# Side-chain swaps in an antibody Fv against a bacterial ubiquinone-binding protein

The surface that the antibody covers on this bacterial ubiquinone-binding protein combines parts of two helical regions, a patch of β-strand, several loops and the C-terminal tail. Charged, polar and hydrophobic side chains all lie within it.

Target sequence: MTEIERSALVMYSAEQMFDLVNDVASYPQFLPGCRGAEVIHSDAQTLEARLELSRAGIRQSFVTRNQLERPKSMTLTLVDGPFESFTGQWQFTPLSEDACKVTFTLAFSMKSRLIAAAAGKIFSDLANQMVAVMCERAEVIYGKPQ

Starting Fv: VH: QVQLQESGPGLVKPSETLSLTCTVSGFSGSSKNIHWVRQAPGKGLEWLGVIRSAGSTIYNTPFTSRLTISVDTSKNQFSLKLSSVTAADTAVYYCARITGSFNQHWGQGTLVTVSS VL: EIVLTQSPDFQSVTPKEKVTITCRASQSAGWKLHWYQQKPDQSPKLLIKHMFELESGIPSRFSGSGSGTDFTLTINSLEAEDAATYYCQQQYVSPWTFGQGTKLEIK

In silico complex, binder last:
Amino acid sequence: MTEIERSALVMYSAEQMFDLVNDVASYPQFLPGCRGAEVIHSDAQTLEARLELSRAGIRQSFVTRNQLERPKSMTLTLVDGPFESFTGQWQFTPLSEDACKVTFTLAFSMKSRLIAAAAGKIFSDLANQMVAVMCERAEVIYGKPQ
Amino acid sequence: QVQLQESGPGLVKPSETLSLTCTVSGFSGSSKNIHWVRQAPGKGLEWLGVIRSAGSTIYNTPFTSRLTISVDTSKNQFSLKLSSVTAADTAVYYCARITGSFNQHWGQGTLVTVSS
Amino acid sequence: EIVLTQSPDFQSVTPKEKVTITCRASQSAGWKLHWYQQKPDQSPKLLIKHMFELESGIPSRFSGSGSGTDFTLTINSLEAEDAATYYCQQQYVSPWTFGQGTKLEIK
Repeated sequence: MTEIERSALVMYSAEQMFDLVNDVASYPQFLPGCRGAEVIHSDAQTLEARLELSRAGIRQSFVTRNQLERPKSMTLTLVDGPFESFTGQWQFTPLSEDACKVTFTLAFSMKSRLIAAAAGKIFSDLANQMVAVMCERAEVIYGKPQ
Repeated sequence: QVQLQESGPGLVKPSETLSLTCTVSGFSGSSKNIHWVRQAPGKGLEWLGVIRSAGSTIYNTPFTSRLTISVDTSKNQFSLKLSSVTAADTAVYYCARITGSFNQHWGQGTLVTVSS
Repeated sequence: EIVLTQSPDFQSVTPKEKVTITCRASQSAGWKLHWYQQKPDQSPKLLIKHMFELESGIPSRFSGSGSGTDFTLTINSLEAEDAATYYCQQQYVSPWTFGQGTKLEIK
């Protein structure tokens, strides 16, 4: 079982950070190791998407269904992938109209020891980077406040 | 209920500074996230910039050297200043309050003509 | 910067017909693609926010759809009062940008 928790204080609103994280179709542009993203279903309450990750020639794909409570949170559950268990959550806690605390938590285990040895580091490395990557992306797309 | 009103001179000479005021009413306390948008006659809408609740600004790139958006929080008044104007700056100018949940209140707009 | 290209630029339509206006973004606008109606000498009026959400007070004949970079505004049974110019707008990547507009006229 791998458990990860990361947080950051950002000078962007909870709405901005939620919408940035929910833009899964853009992940291949900036998320390290992400080779593709497919939005399977999207509405105000749910997002189901497939991600393809690649590292050192090893490719892994998985599908999550996310339950959305804009702008406060989203809960990630597994639909398909190399995991025995997988649960994740983003939380966006307002500090002001233009600032929030972003928190990402993820707990997962791989289906087997062979899969864990071959591909487990891909997922743990990505999960540990997620908050920092999103903060960098926010500056690119929302502009740096002056 | 929130209301916005643009005001300022309708005629500005080339090379001078265009100066407009947006007065916000129907909202107690400091008003926040005021955007400026313009529309040249017969043309589409162009976003100019925003002043955020903490007083920070973000400007559309072509305007960064000429545009100033500011606030007088004691009066709930916002100012737009665009320096070194030309005929290309002739437009209807709108101010709008747009919140993070995307609730919107627009002013009625004011035409500014840049002419000798 | 995200360029929004609308189609068509102009359309002459008969009352009661279904009207479709498209908006194509040069890169993903995420969740933040909105539709506005503007009548002569008026400020823009928000119709649909976040791709699908009908703004309060807007008739149910208006609807929005799309994903990724391709978005559509639909008016299911056009009424005479719907003659106006329509704009899509993205609020995702700074600077905020608008489409060039689609003018609808009644035959």

All structures and binding effects described here are predicted by computation, and none has been measured at the bench. Residues are numbered sequentially along each chain, without an antibody numbering scheme. Each mutant is made from, and compared with, the best design so far, called the current lead.

## Heavy-chain R52Y

With R52Y in CDR-H2, predicted affinity decreases. The swap exchanges a flexible, positively charged side chain for a neutral aromatic one. Neither the starting design nor the mutant can be placed reliably on the target, so no contacts explain the difference.

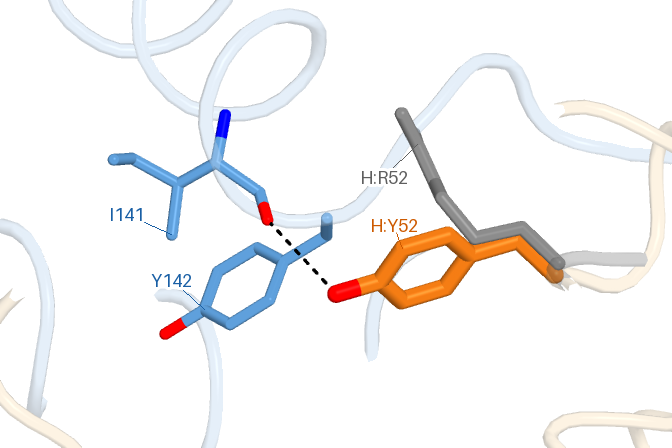
Heavy-chain R52Y near target I141 and Y142, with the old binder laid onto the new pose, the old side chain gray, the new one orange and target residues blue. Throughout, dashed lines are the polar contacts of just the one model drawn; the discussion ignores those that don't recur across predictions.

## Light-chain Y92V

The Y92V mutant, in CDR-L3, ranks lower than the starting design. Valine lacks the reach, ring and hydroxyl of tyrosine, but both binding modes are uncertain and the cause remains open.

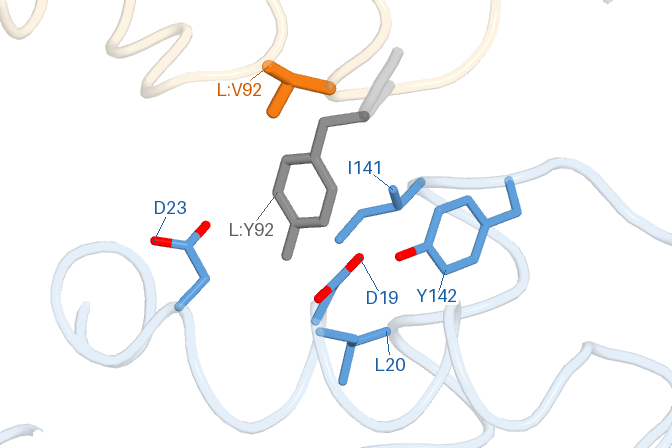
Light-chain Y92V with target D19, L20, D23, I141 and Y142.

## Light-chain W31R

W31R in CDR-L1 increases predicted affinity and becomes the current lead. Whereas the tryptophan design has no dependable placement, arginine hydrogen-bonds to target S42 and to the backbone of target D43 and T46. Its long side chain, tipped with hydrogen-bond donors, plausibly anchors the antibody on this strand region.

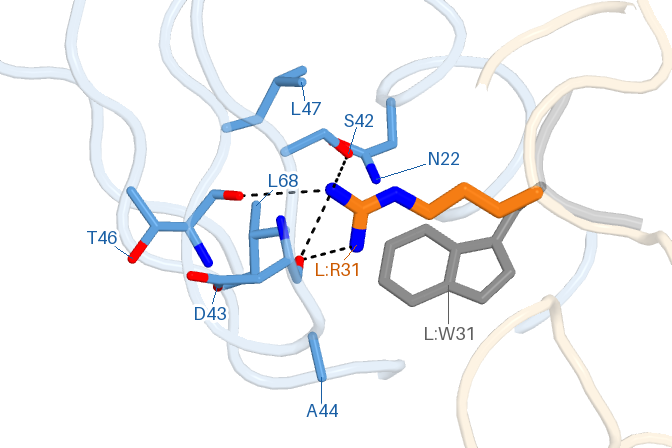
Light-chain W31R among target residues including S42, D43, A44 and T46.

## Heavy-chain R52E

The R52E mutant is expected to be a much weaker binder. In the current lead, heavy-chain R52 lies against target D98, forms a salt bridge with it and hydrogen-bonds to the backbone of target M11. With glutamate, the complex is no longer well defined. Charge repulsion is a likely cause, and the earlier tyrosine result also fits a preference for arginine.

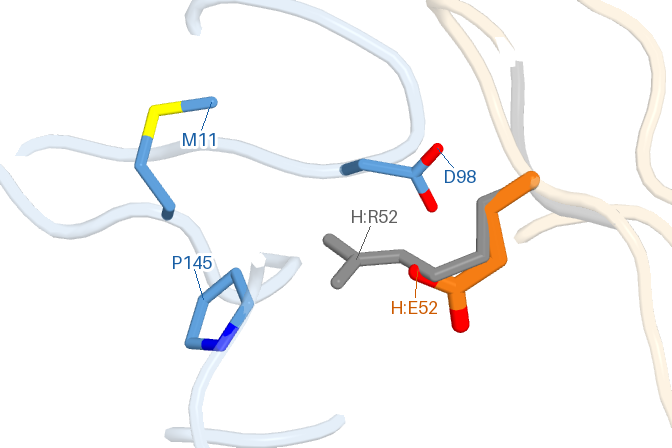
Heavy-chain R52E laid onto the earlier design's pose, beside target M11, D98 and P145.

## Light-chain F52Y

F52Y in CDR-L2 ranks lower. The phenylalanine rests against target D43, while the tyrosine mutant has no reliable binding mode. The added hydroxyl may be hard to accommodate there, although no contact demonstrates this.

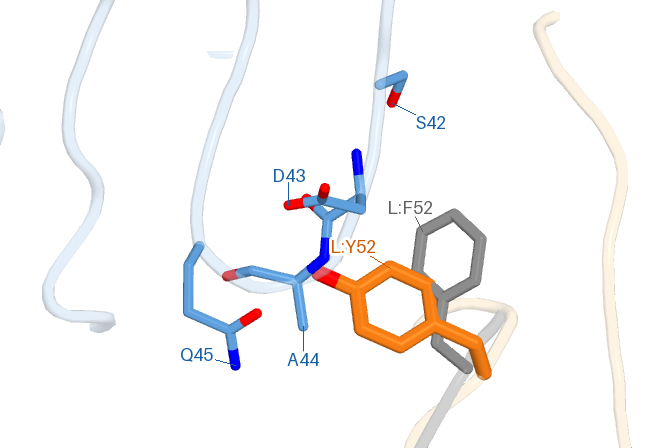
Light-chain F52Y laid onto the earlier design's pose, with target S42, D43, A44 and Q45.

## Light-chain R31Y

Predicted affinity decreases sharply with R31Y. The arginine's hydrogen bonds to target S42, D43 and T46 give way to an uncertain placement of the whole antibody. Both tyrosine and tryptophan fare worse than arginine, suggesting that aromatic bulk cannot replace a flexible, charged donor here.

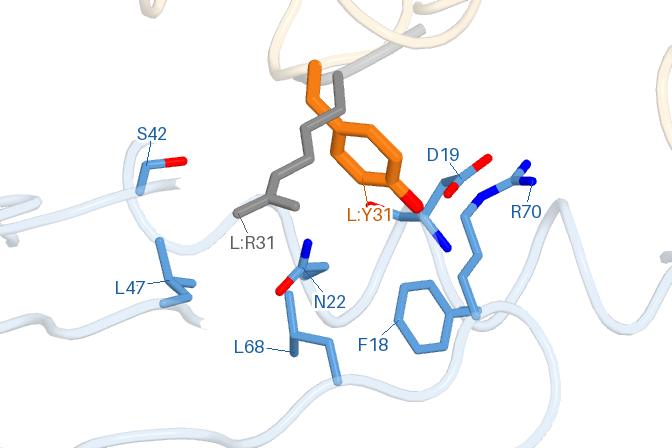
Light-chain R31Y laid onto the earlier design's pose, near target N22, S42, L47 and L68.

## Heavy-chain S56L

S56L in CDR-H2 is expected to give a weaker binder. Serine only grazes target Q146, and the leucine mutant cannot be positioned with confidence. So faint a contact explains little, though a larger side chain might crowd the target's tail.

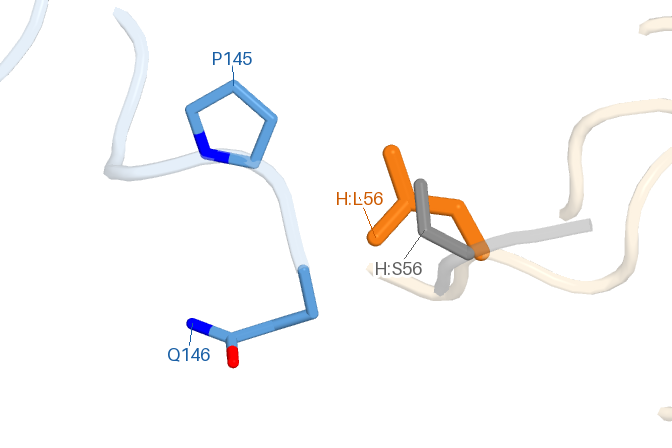
Heavy-chain S56L laid onto the earlier design's pose, beside target P145 and Q146.

## Heavy-chain A54D

The A54D mutant, also in CDR-H2, ranks higher, and the swap joins light-chain W31R in the current lead. Alanine makes marginal contact with target D98, and aspartate only brushes target M11 and D98. Elsewhere, heavy-chain I58 gains packing against target P145. Hydrogen bonds are lost from heavy-chain S53 to target D98 and from light-chain R31 to the target D43 backbone, as is the packing of light-chain Y92 against target I141. These mixed changes do not clearly account for the gain.

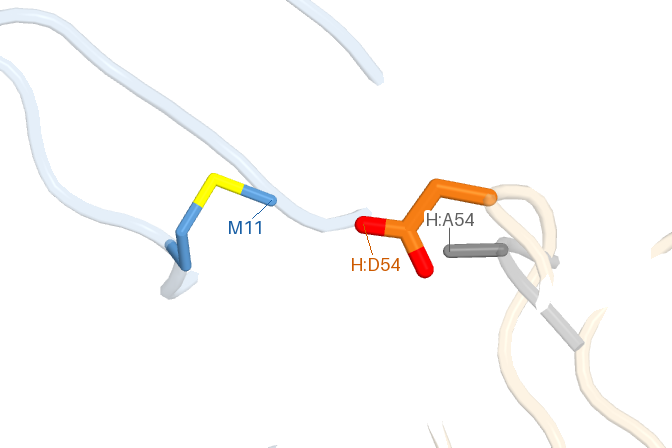
Heavy-chain A54D beside target M11.

## Heavy-chain T57M

With T57M in CDR-H2, the design ranks far lower. The threonine's backbone hydrogen-bonds to that of target Q146, whereas the mutant has no trustworthy placement. Methionine offers the same backbone groups, so the effect may be indirect: the short, β-branched threonine could help shape the loop for this pairing.

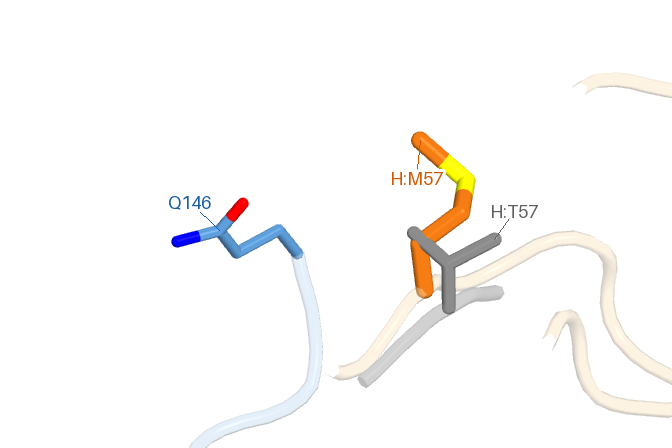
Heavy-chain T57M beside target Q146.

## Light-chain K32S

Predicted affinity increases with K32S in CDR-L1, and the swap is carried forward. Lysine packs against target D19 and forms a salt bridge with it, but also sits near the positive charge of target R70. Serine scarcely reaches target D19. Relief of repulsion may outweigh the lost salt bridge. Gains elsewhere may also contribute: heavy-chain R97 forms a salt bridge with target E97, and hydrogen bonds link heavy-chain S53 to target D98 and light-chain R31 to target S42.

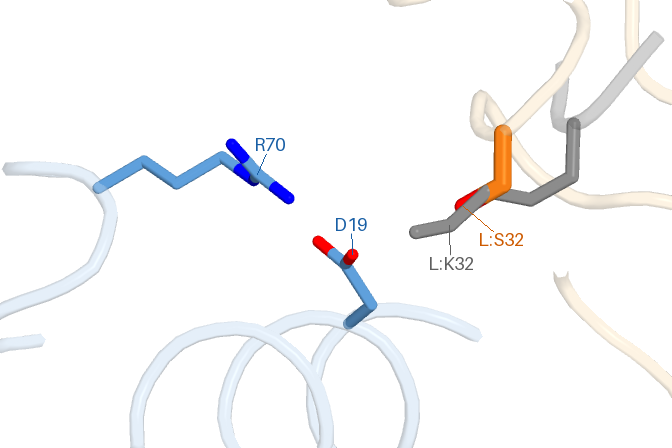
Light-chain K32S with target D19 and R70.

## Light-chain S32D

S32D at the same position decreases predicted affinity. Where serine makes almost no contact, aspartate forms a salt bridge with target R70 but approaches the negative charge of target D19. This mirrors the lysine case. Either charge meets both a partner and a repelling neighbour, which probably favors the small, neutral serine.

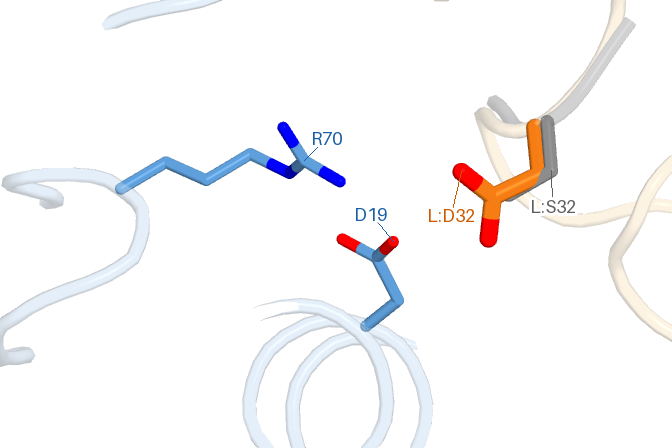
Light-chain S32D with target D19 and R70.

## Light-chain S94Q

The S94Q mutant, in CDR-L3, is expected to be a weaker binder. Both residues make a main-chain hydrogen bond with target I141, but glutamine loses the packing that serine has against target Y142. New hydrogen bonds from light-chain S28 to target D23 and from light-chain S32 to target D19 apparently do not compensate. A small side chain seems to fit this helix end better.

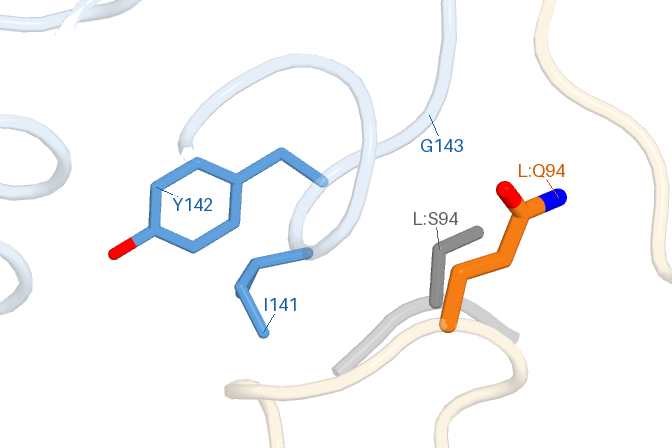
Light-chain S94Q near target I141, Y142 and G143.

## Light-chain V93F

V93F in CDR-L3 leaves predicted affinity essentially unchanged, and the current lead keeps valine. Phenylalanine turns a glancing contact with target I141 into fuller packing. Light-chain S28 gains a hydrogen bond to target D23, while heavy-chain N33 loses its bond to target D98, so the effects may cancel.

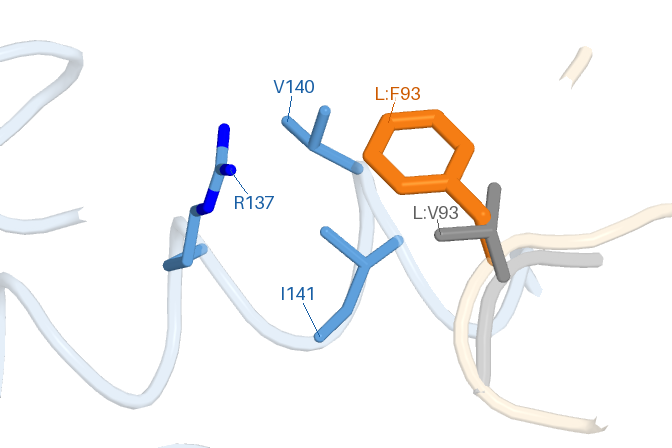
Light-chain V93F with target R137, V140 and I141.

## Light-chain Y92M

Y92M is expected to give a stronger binder and enters the current lead. Tyrosine lies against target L20, D23, I141 and Y142 and hydrogen-bonds to that aspartate, whereas methionine packs against target D19 and D23. Light-chain S28 gains a hydrogen bond to target D23, and heavy-chain R97 loses its salt bridge with target E97. The contacts offer no clear explanation. Methionine may combine flexibility with a reach that valine lacks, although valine is tested only in the starting design.

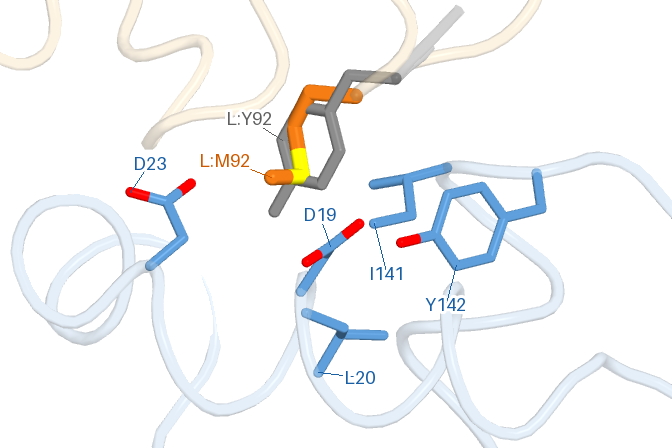
Light-chain Y92M among target D19, L20, D23, I141 and Y142.

## Heavy-chain N33H

N33H in CDR-H1 ranks lower. Histidine hydrogen-bonds to target D98, as asparagine does, and adds packing against target E97. The decline is therefore not evident from the contacts, though the ring may fit less comfortably beside this loop.

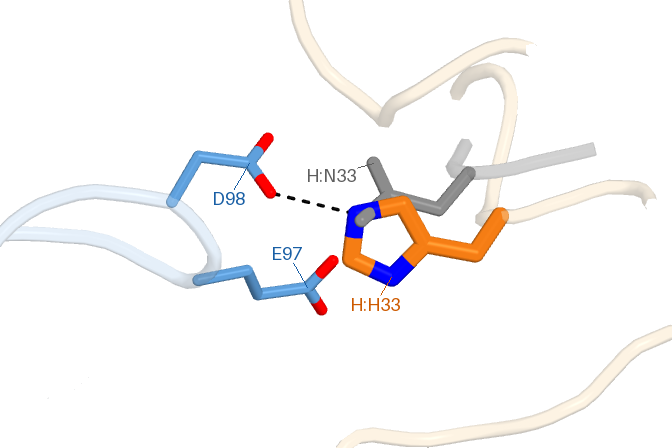
Heavy-chain N33H beside target E97 and D98.

## Heavy-chain S53R

With S53R in CDR-H2, predicted affinity decreases greatly. Serine hydrogen-bonds to target D98 through both backbone and side chain, while arginine merely skims target Q146. Heavy-chain R52 and S56 also lose their packing against target P145. In exchange, target E97 gains a salt bridge with heavy-chain R97 and packing from heavy-chain T99, and light-chain F52 settles against target D43. The long side chain probably disrupts the close fit of CDR-H2, despite a charge that complements the acidic loop.

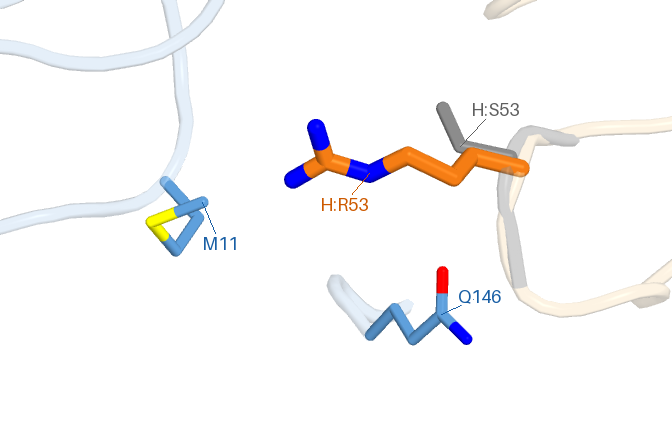
Heavy-chain S53R near target M11 and Q146, with the old binder laid onto the new pose.

## Heavy-chain A54D with light-chain W31R+K32S+Y92M

The best design overall carries these four swaps. It ranks far higher than the starting design and has a confidently predicted interface.

Final Fv: VH: QVQLQESGPGLVKPSETLSLTCTVSGFSGSSKNIHWVRQAPGKGLEWLGVIRSDGSTIYNTPFTSRLTISVDTSKNQFSLKLSSVTAADTAVYYCARITGSFNQHWGQGTLVTVSS VL: EIVLTQSPDFQSVTPKEKVTITCRASQSAGRSLHWYQQKPDQSPKLLIKHMFELESGIPSRFSGSGSGTDFTLTINSLEAEDAATYYCQQQMVSPWTFGQGTKLEIK

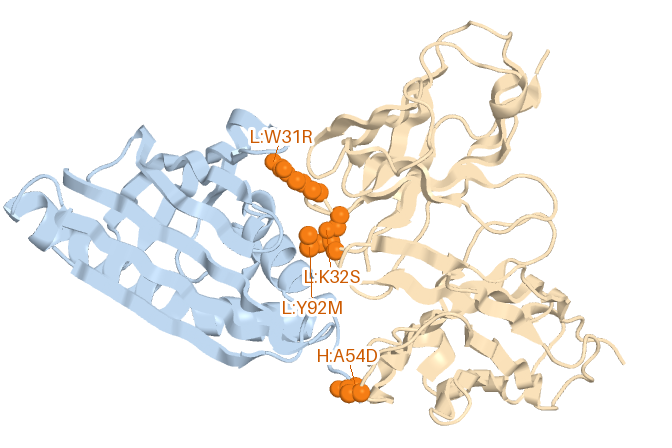
The whole final complex, with the target pale blue, the binder pale orange and the side chains that differ from the start as orange spheres.

On the heavy-chain side, the predictions favor a polar grip on target D98: arginine at position 52 for the salt bridge, and compact hydrogen-bonding residues at N33 and S53. Heavy-chain R52, S56 and I58 pack against target P145, while heavy-chain T57 pairs with the backbone of target Q146. Aspartate is preferred to alanine at heavy-chain position 54, for unclear reasons.

On the light-chain side, they favor arginine at position 31 to hydrogen-bond with target S42, D43 and T46, and a small, neutral residue at position 32 near target D19 and R70. Methionine suits light-chain position 92, against target D19 and D23, while light-chain V93 and the small S94 meet target I141 and Y142. Light-chain S28, H50 and F52 complete the interface at target D23, R70 and A44, respectively.

The predictions argue against glutamate or tyrosine at heavy-chain position 52 and against the bulkier residues tried at heavy-chain positions 33, 53, 56 and 57. Among light-chain positions, they disfavor tryptophan or tyrosine at 31, either charge at 32, tyrosine at 52, valine at 92 and glutamine at 94. On this surface, an added contact or salt bridge appears to raise predicted affinity only when the side chain also suits the surrounding space and charges.